Redesigning a minibinder against a response regulator receiver domain

The surface that this binder covered was the exposed side of a helix and the loops beside it, where greasy and aromatic side chains lay among charged ones. It belonged to a response regulator receiver domain-containing protein from Reichenbachiellaceae. Every structure and binding effect described here was predicted by computation, and none was measured in a laboratory.

The target sequence was: MKKLKCVLLIDDDKDCNFLQKRTILRSTWVEYVEVARNGEMALEILKKAKFTPELIFLDINMPKMNGWEFLNELKKIKDTFEKKIVVIMLSSSLNPDDRVLAETYDIVGGFQSKYLDEASLKQILVDHFPTRFDFQQKASR

The 82-residue binder began as: MKRIAVVFPLDGEKADDRIRKLSPYTIDIEPGAWLVPIRYNGIEAHVVLRKENGRLKVSLFVPEEYADEFKKLVLSKMGVPA

Structure prediction before any mutation:
């Protein structure tokens, strides 16, 4: 297995970010985690990044630049990056209208509950990076 | 897994001490803020404690089906009826 180099967490709640960054780093599947507390900060991190985040966890409900506004800006620049970026939208409400809207963005690879654990991280990695993550799981259907 | 975040804005330094003692593995986030990993009946949960503006913010991150059980545990250490 080859680690992801960089994951970007985008969420305005610093305590949620601390817990989720710790969960991701303790998994040992990700080498480096960047944290942004709003969409503007996230765009600056992406423009200055030494390592393009291949996976972004994006909270929908943020002040200033919300998650939808961030996605619209990201679409404009996504082809300037040397690696493909997968966005997972995170929501505390799992609103069906938001799920439908998220599915209209080709860069969005998923829409799920906000609070990651190791098991959900593992599943996301298997689903979107199958050539790098083979956990020898029995067929889970 | 489903998760619930529960927040209790409280004033009280003794409450934070009692919750931190639920785990020997409490982690300092920064001065006045701690991550408390709790394991109870084989289920892992996390509490973030934060002292701000004379209040204690308590956030519980736990699988939904165990939320009531862990909430009662945390509240009992805070001196608040469950």
């Amino acid at each position: 297995m080859k680690k992801l180099k960089c994951v970007l967490l985008i969420d305005d709640d610093k305590d949620c970010n601390f817990l989720q960054k710790r969960t991701i780093l303790r998994s040992t599947w990700v080498e480096y985690v960047e944290v942004a507390r709003n969409g503007e900060m996230a765009l600056e991190i992406l423009k200055k990044a030494k390592f393009t985040p291949e996976l972004i966890f994006l909270d929908i409900n943020m002040p200033k630049m919300n998650g939808w506004e961030f996605l619209n800006e990201l679409k404009k620049i996504k082809d300037t990056f040397e690696k493909k970026i997968v966005v997972i939208m995170l929501s505390s409400s799992l609103n069906p209208d938001d799920r439908v809207l998220a599915e209209t963005y080709d860069i969005v690879g998923g829409f799920q509950s906000k609070y990651l654990d190791e098991a959900s991280l593992k599943q996301i990695l298997v689903d979107h990076f199958p050539t790098r993550f083979d956990f020898q799981q029995k067929a889970s259907r | 897994m489903k998760r619930i975040a529960v927040v209790f804005p409280l004033d009280g330094e003794k409450a934070d001490d009692r919750i931190r003692k639920l785990s020997p593995y409490t982690i300092d986030i920064e001065p006045g803020a701690w991550l408390v990993p709790i394991r109870y009946n084989g289920i892992e949960a996390h509490v973030v404690l934060r002292k701000e503006n004379g209040r204690l913010k308590v956030s519980l991150f736990v699988p939904e089906e165990y939320a009531d059980e862990f909430k009662k545990l945390v509240l009992s250490k805070m001196g608040v009826p469950a």

In the starting model, binder strands lay across the target helix. The binder's I29 rested on target F18, I27 on R22, H46 on L19 and V48 on D15, while L35 reached F18, L19 and R22. Binder F61 met target L19 and Y115, with R3 also against Y115. Salt bridges joined binder E30 to target K14 and binder R50 to target D15. Each mutant was compared with the parent sequence, meaning the best design up to that point.

The replacement I29T was predicted to bind far more tightly. Isoleucine had packed against target F18, whereas the smaller, more polar threonine only grazed it. Binder D28, E30 and A33 now closed around that ring, although E30 gave up its salt bridge to target K14. Trimming the side chain may have let the neighboring residues settle closer. This mutant became the parent sequence.

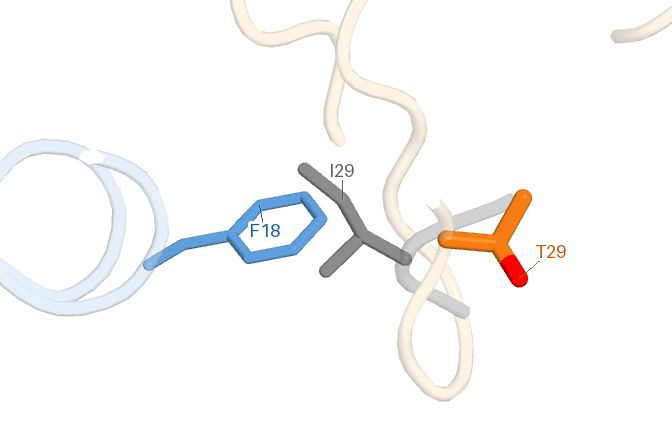
I29T is shown beside target F18, with the old side chain in gray, the new one in orange and target residues in blue. The close-ups each come from a single predicted structure, whose polar contacts are dashed; some don't hold up in repeat predictions, and the text doesn't count them.

R18Y, in the binder's first helix, ranked about the same as the parent sequence and was not kept. Neither arginine nor tyrosine made steady contact with the target, which probably explained why exchanging a charge for a ring mattered so little.

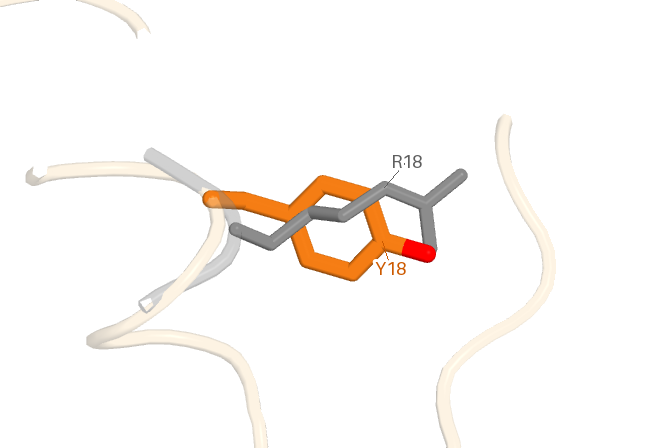
R18Y is shown with no target residue close enough to be drawn.

Together, E30Q, A33E and H46K made the binder far less likely to bind, by the model, and no reliable placement emerged. Binder E30 and A33 had touched target F18, and H46 had touched L19. New charges beside those hydrophobic side chains could have been costly, but the blame could not be divided among the replacements.

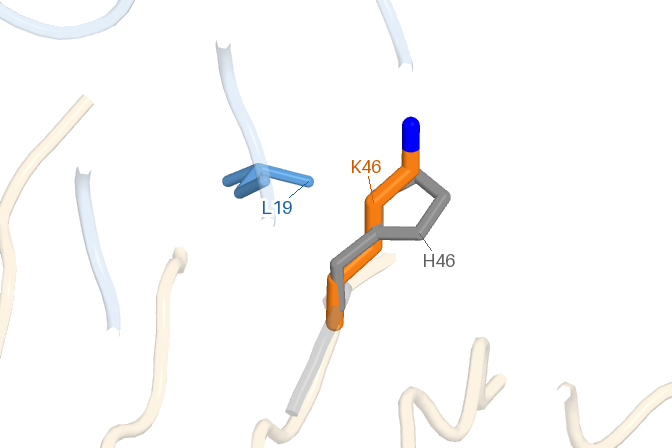
H46K is shown near target L19, with the mutant laid onto the earlier design's pose.

The combination of T29W, H46I and R50V was computed to be highly unfavorable, again leaving the binding position uncertain. Tryptophan added bulk where threonine had brushed target F18, and isoleucine replaced the ring against L19. Valine could supply neither R50's salt bridge to target D15 nor its hydrogen bond to the backbone of K14. Any of these might have contributed.

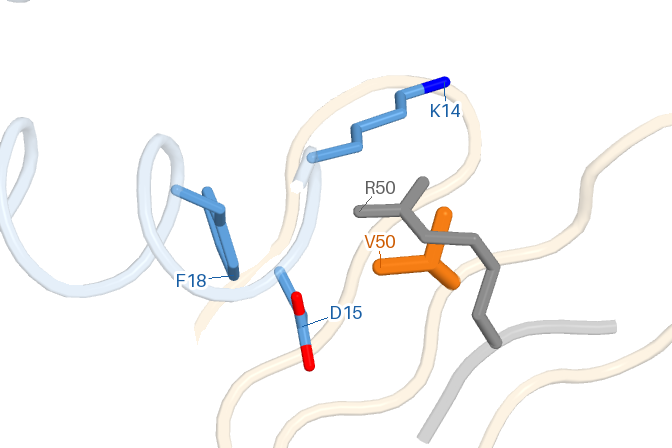
R50V is shown with target K14, D15 and F18.

A mutant carrying I27Y, D28A and E52Q ranked far worse, and the model could not dock it with confidence. Binder I27 had leaned on target R22, D28 on both F18 and R22, and E52 had only skimmed K14. Crowding by tyrosine, or the loss of acids near those basic residues, was a plausible cause.

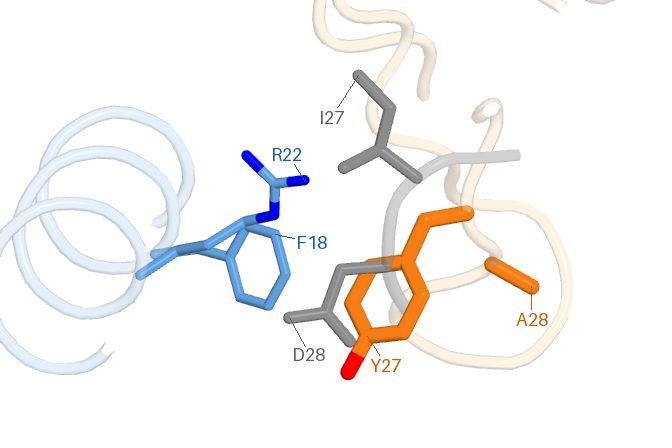
I27Y and D28A are shown with target F18 and R22.

R50K, on its own, was expected to hurt badly. Arginine had paired with target D15 while packing against K14 and hydrogen bonding to its backbone; with lysine, no dependable complex was found. Positive charge alone was apparently insufficient. Arginine's longer reach and flat guanidinium group, which can donate hydrogen bonds in several directions, probably mattered too.

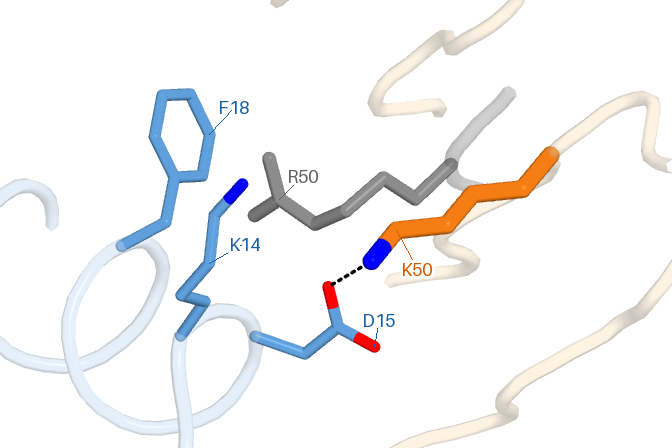
R50K is shown with target K14, D15 and F18.

With R3Y, T26I and H46Y, the binder was predicted to bind more tightly. Binder Y3 kept the packing against target Y115, though arginine's salt bridge to D13 disappeared. Y46 lay on target L19 as histidine had, and position 26 made no steady contact in either form. Broad aromatic faces may have suited Y115 and L19, but no replacement could be credited separately. All three entered the parent sequence.

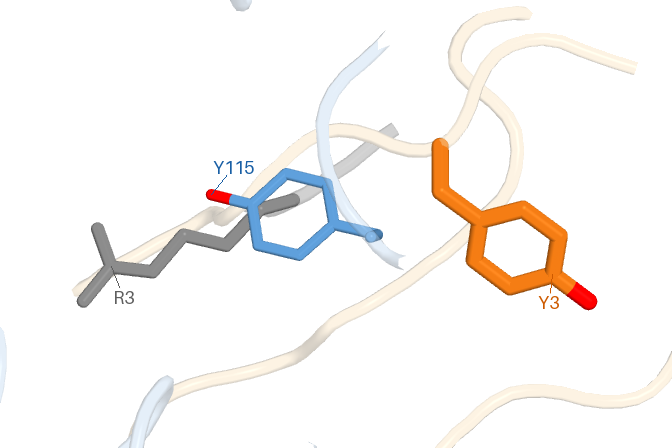
R3Y is shown near target Y115, with the old binder laid onto the new pose.

For F61E, the computed effect was strongly unfavorable. The phenylalanine had nestled among target D15, C16, L19 and Y115. Glutamate still touched Y115 and formed a hydrogen bond to Q20, but lost the rest, and binder L35 also came away from target L19. Extra packing of binder R50 on target D15 did not rescue it. The new hydrogen bond seemed poor compensation for replacing a well-enclosed hydrophobic ring with a charge.

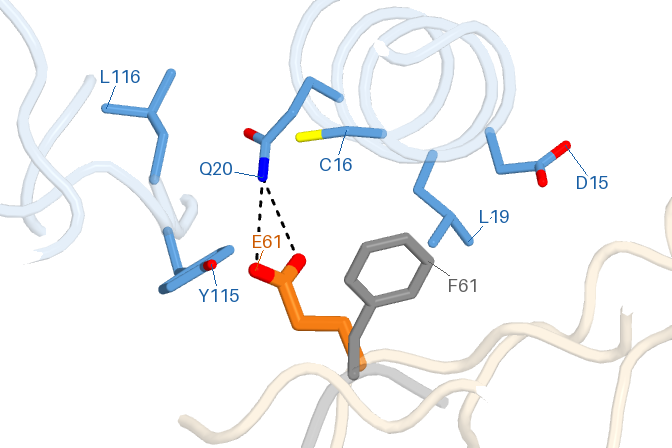
F61E is shown with target D15, C16, L19, Q20, Y115 and L116.

Next, I27V, V36L and Y40R together ranked better. The shorter valine still packed on target R22, although the backbone hydrogen bond from position 27 was gone. Positions 36 and 40 had no lasting contact with the target before or after. The contacts therefore did not explain the gain, and the three replacements were carried into the parent sequence as a group.

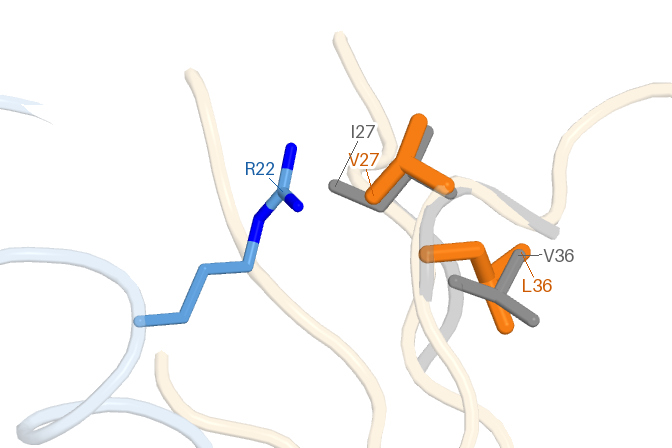
I27V and V36L are shown with target R22.

The mutant with K2L, V48M and F61Y was predicted to bind much more weakly. Binder K2 had hydrogen bonded to the backbone of target S92, whereas leucine merely brushed S113. Methionine preserved valine's contacts with target D15 and F18. Y61 kept L19 and Y115 but no longer packed on D15 or C16. Binder S59 lost its hydrogen bond and packing with target D15, while R50 gained packing there. The disturbance around D15 may have been costly, whichever replacement caused it.

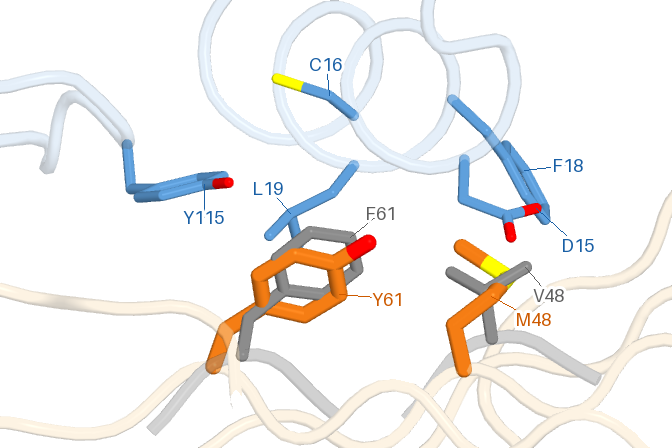
F61Y and V48M are shown with target D15, C16, F18, L19 and Y115.

Y3H, Y46I and F61K were jointly expected to hurt severely, and the model offered no trustworthy arrangement. These replacements altered the binder's aromatic cover over target Y115 and L19 all at once. Lysine at 61 also put a charge where phenylalanine had been enclosed, echoing F61E, though its own share could not be separated.

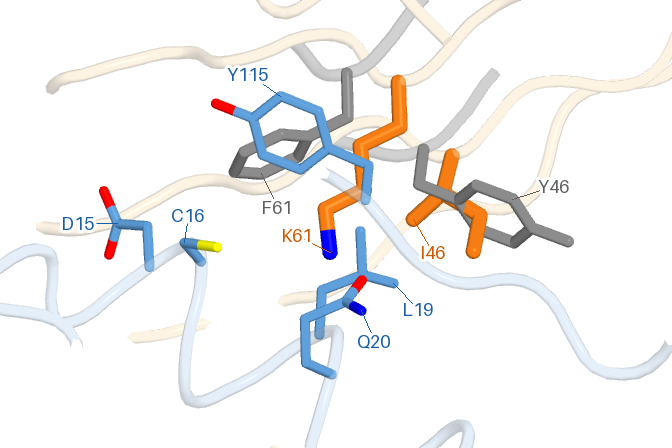
F61K and Y46I are shown with target D15, C16, L19, Q20 and Y115, the mutant being laid onto the earlier design's pose.

R50M ranked far worse than the parent sequence. Methionine packed against target K14 and D15, but being neutral it could not keep the salt bridge to D15. Taken with R50K, this suggested that the site needed both the charge and the shape of arginine.

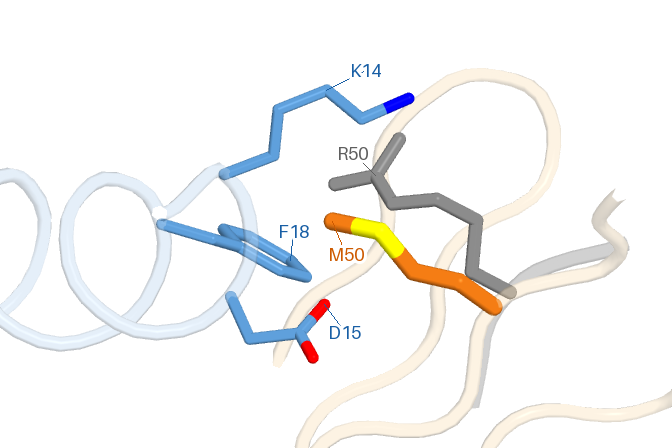
R50M is shown with target K14, D15 and F18.

The replacement W34H left predicted binding essentially unchanged and was not adopted. Tryptophan and histidine each made only glancing contact with target F18, so ring size seemed to matter little at this position.

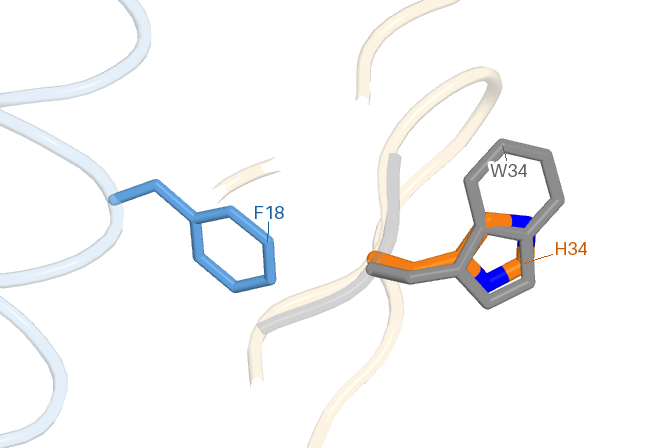
W34H is shown near target F18.

Y46F was computed to be roughly neutral, and the parent sequence kept its tyrosine. Both rings packed on target L19. Since they differ only by a hydroxyl, that group apparently added little to the contact.

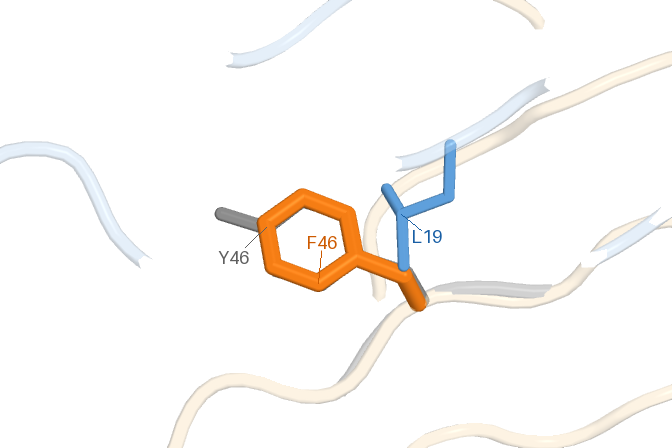
Y46F is shown beside target L19.

K2Y, E30D and F61Y together made the binder less likely to bind, by the model. Y2 packed on target S113 in place of lysine's hydrogen bond to S92, and D30 stayed against F18. Y61 hydrogen bonded to the backbone of target C16 and kept L19 and Y115, yet again lost the packing on D15 and C16. Its hydroxyl may have displaced the ring, but F61Y was never tested alone.

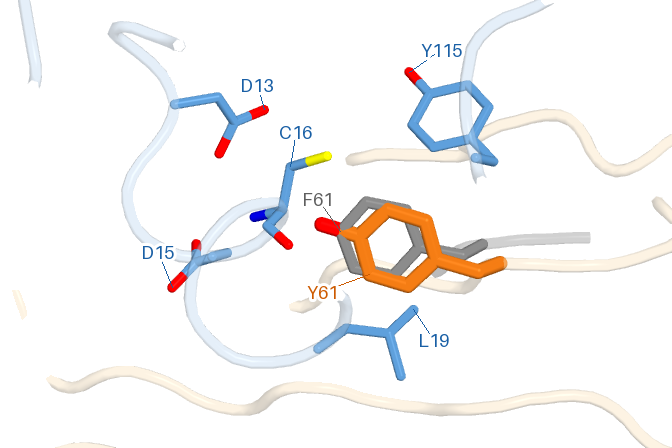
F61Y is shown with target D13, D15, C16, L19 and Y115.

Combining Y3F, A5V and E30D was predicted to weaken binding greatly. The ring at binder position 3 moved from target Y115 to D13 and C16, and position 5 went from grazing Y115 to grazing D13. D30 remained on target F18. The binder gained contacts from M1 to target Y115, R50 to D15 and E52 to K14, the last a salt bridge, but lost those from K2 to target S92, A33 to F18 and Y46 to L19. These modest replacements seemed to have shifted the binder as a whole.

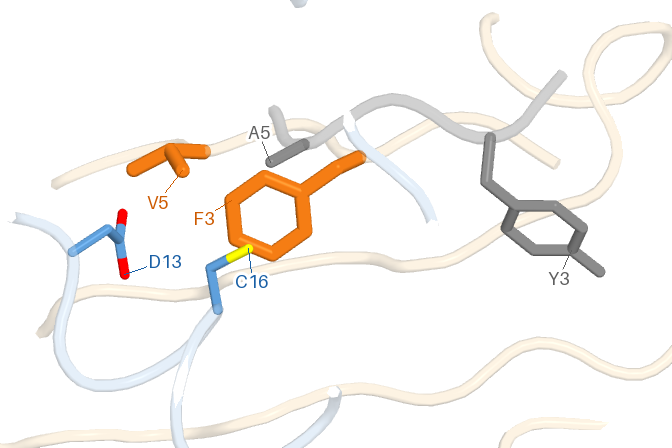
Y3F and A5V are shown with target D13 and C16, the old binder being laid onto the new pose.

K2A ranked worse. Lysine had hydrogen bonded to the backbone of target S92, and alanine made no steady contact at all. This isolated replacement suggested that the lysine contributed, even from a loop at the very start of the binder.

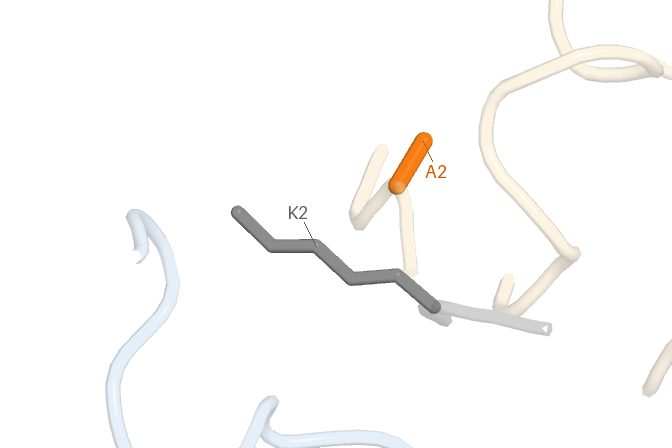
K2A is shown with the old binder laid onto the new pose and no target residue close enough to be drawn.

The best design overall carried R3Y, T26I, I27V, I29T, V36L, Y40R and H46Y. It ranked far better than the start, and its interface was predicted with confidence.

Its sequence was: MKYIAVVFPLDGEKADDRIRKLSPYIVDTEPGAWLLPIRRNGIEAYVVLRKENGRLKVSLFVPEEYADEFKKLVLSKMGVPA

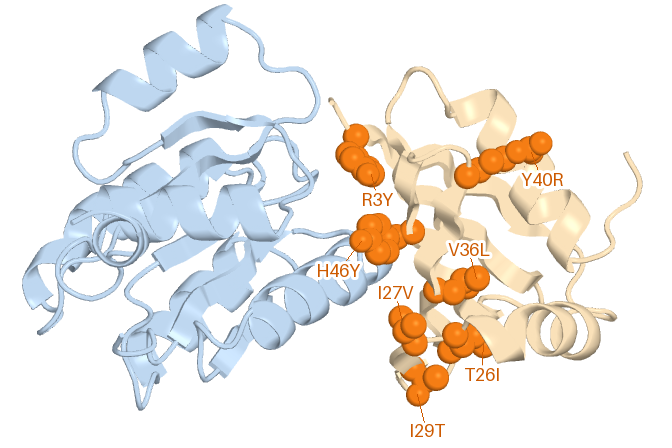
The final complex is shown with the target in pale blue, the binder in pale orange and the side chains that differ from the start as orange spheres.

What the predictions favored on this target was hydrophobic cover combined with precise polar contacts. The clearest preferences were phenylalanine at binder position 61, among target D15, C16, L19 and Y115, and arginine at 50, paired with D15. Binder K57 and S59 also engaged that aspartate, and a lysine at 2 reached the backbone of target S92. Threonine was preferred to isoleucine at 29, with binder D28, E30, A33, L35 and V48 surrounding target F18. In the best design, binder Y3 lay on target Y115, V27 and the salt-bridging D28 met R22, and either tyrosine or phenylalanine at 46 served to cover L19.

The predictions argued against a charge at binder position 61, against replacing R50 even with lysine, and against trimming K2 to alanine. More tentatively, since these came only in combinations, they disfavored tyrosine at 61, large rings at 27 or 29, and nonaromatic side chains at 46.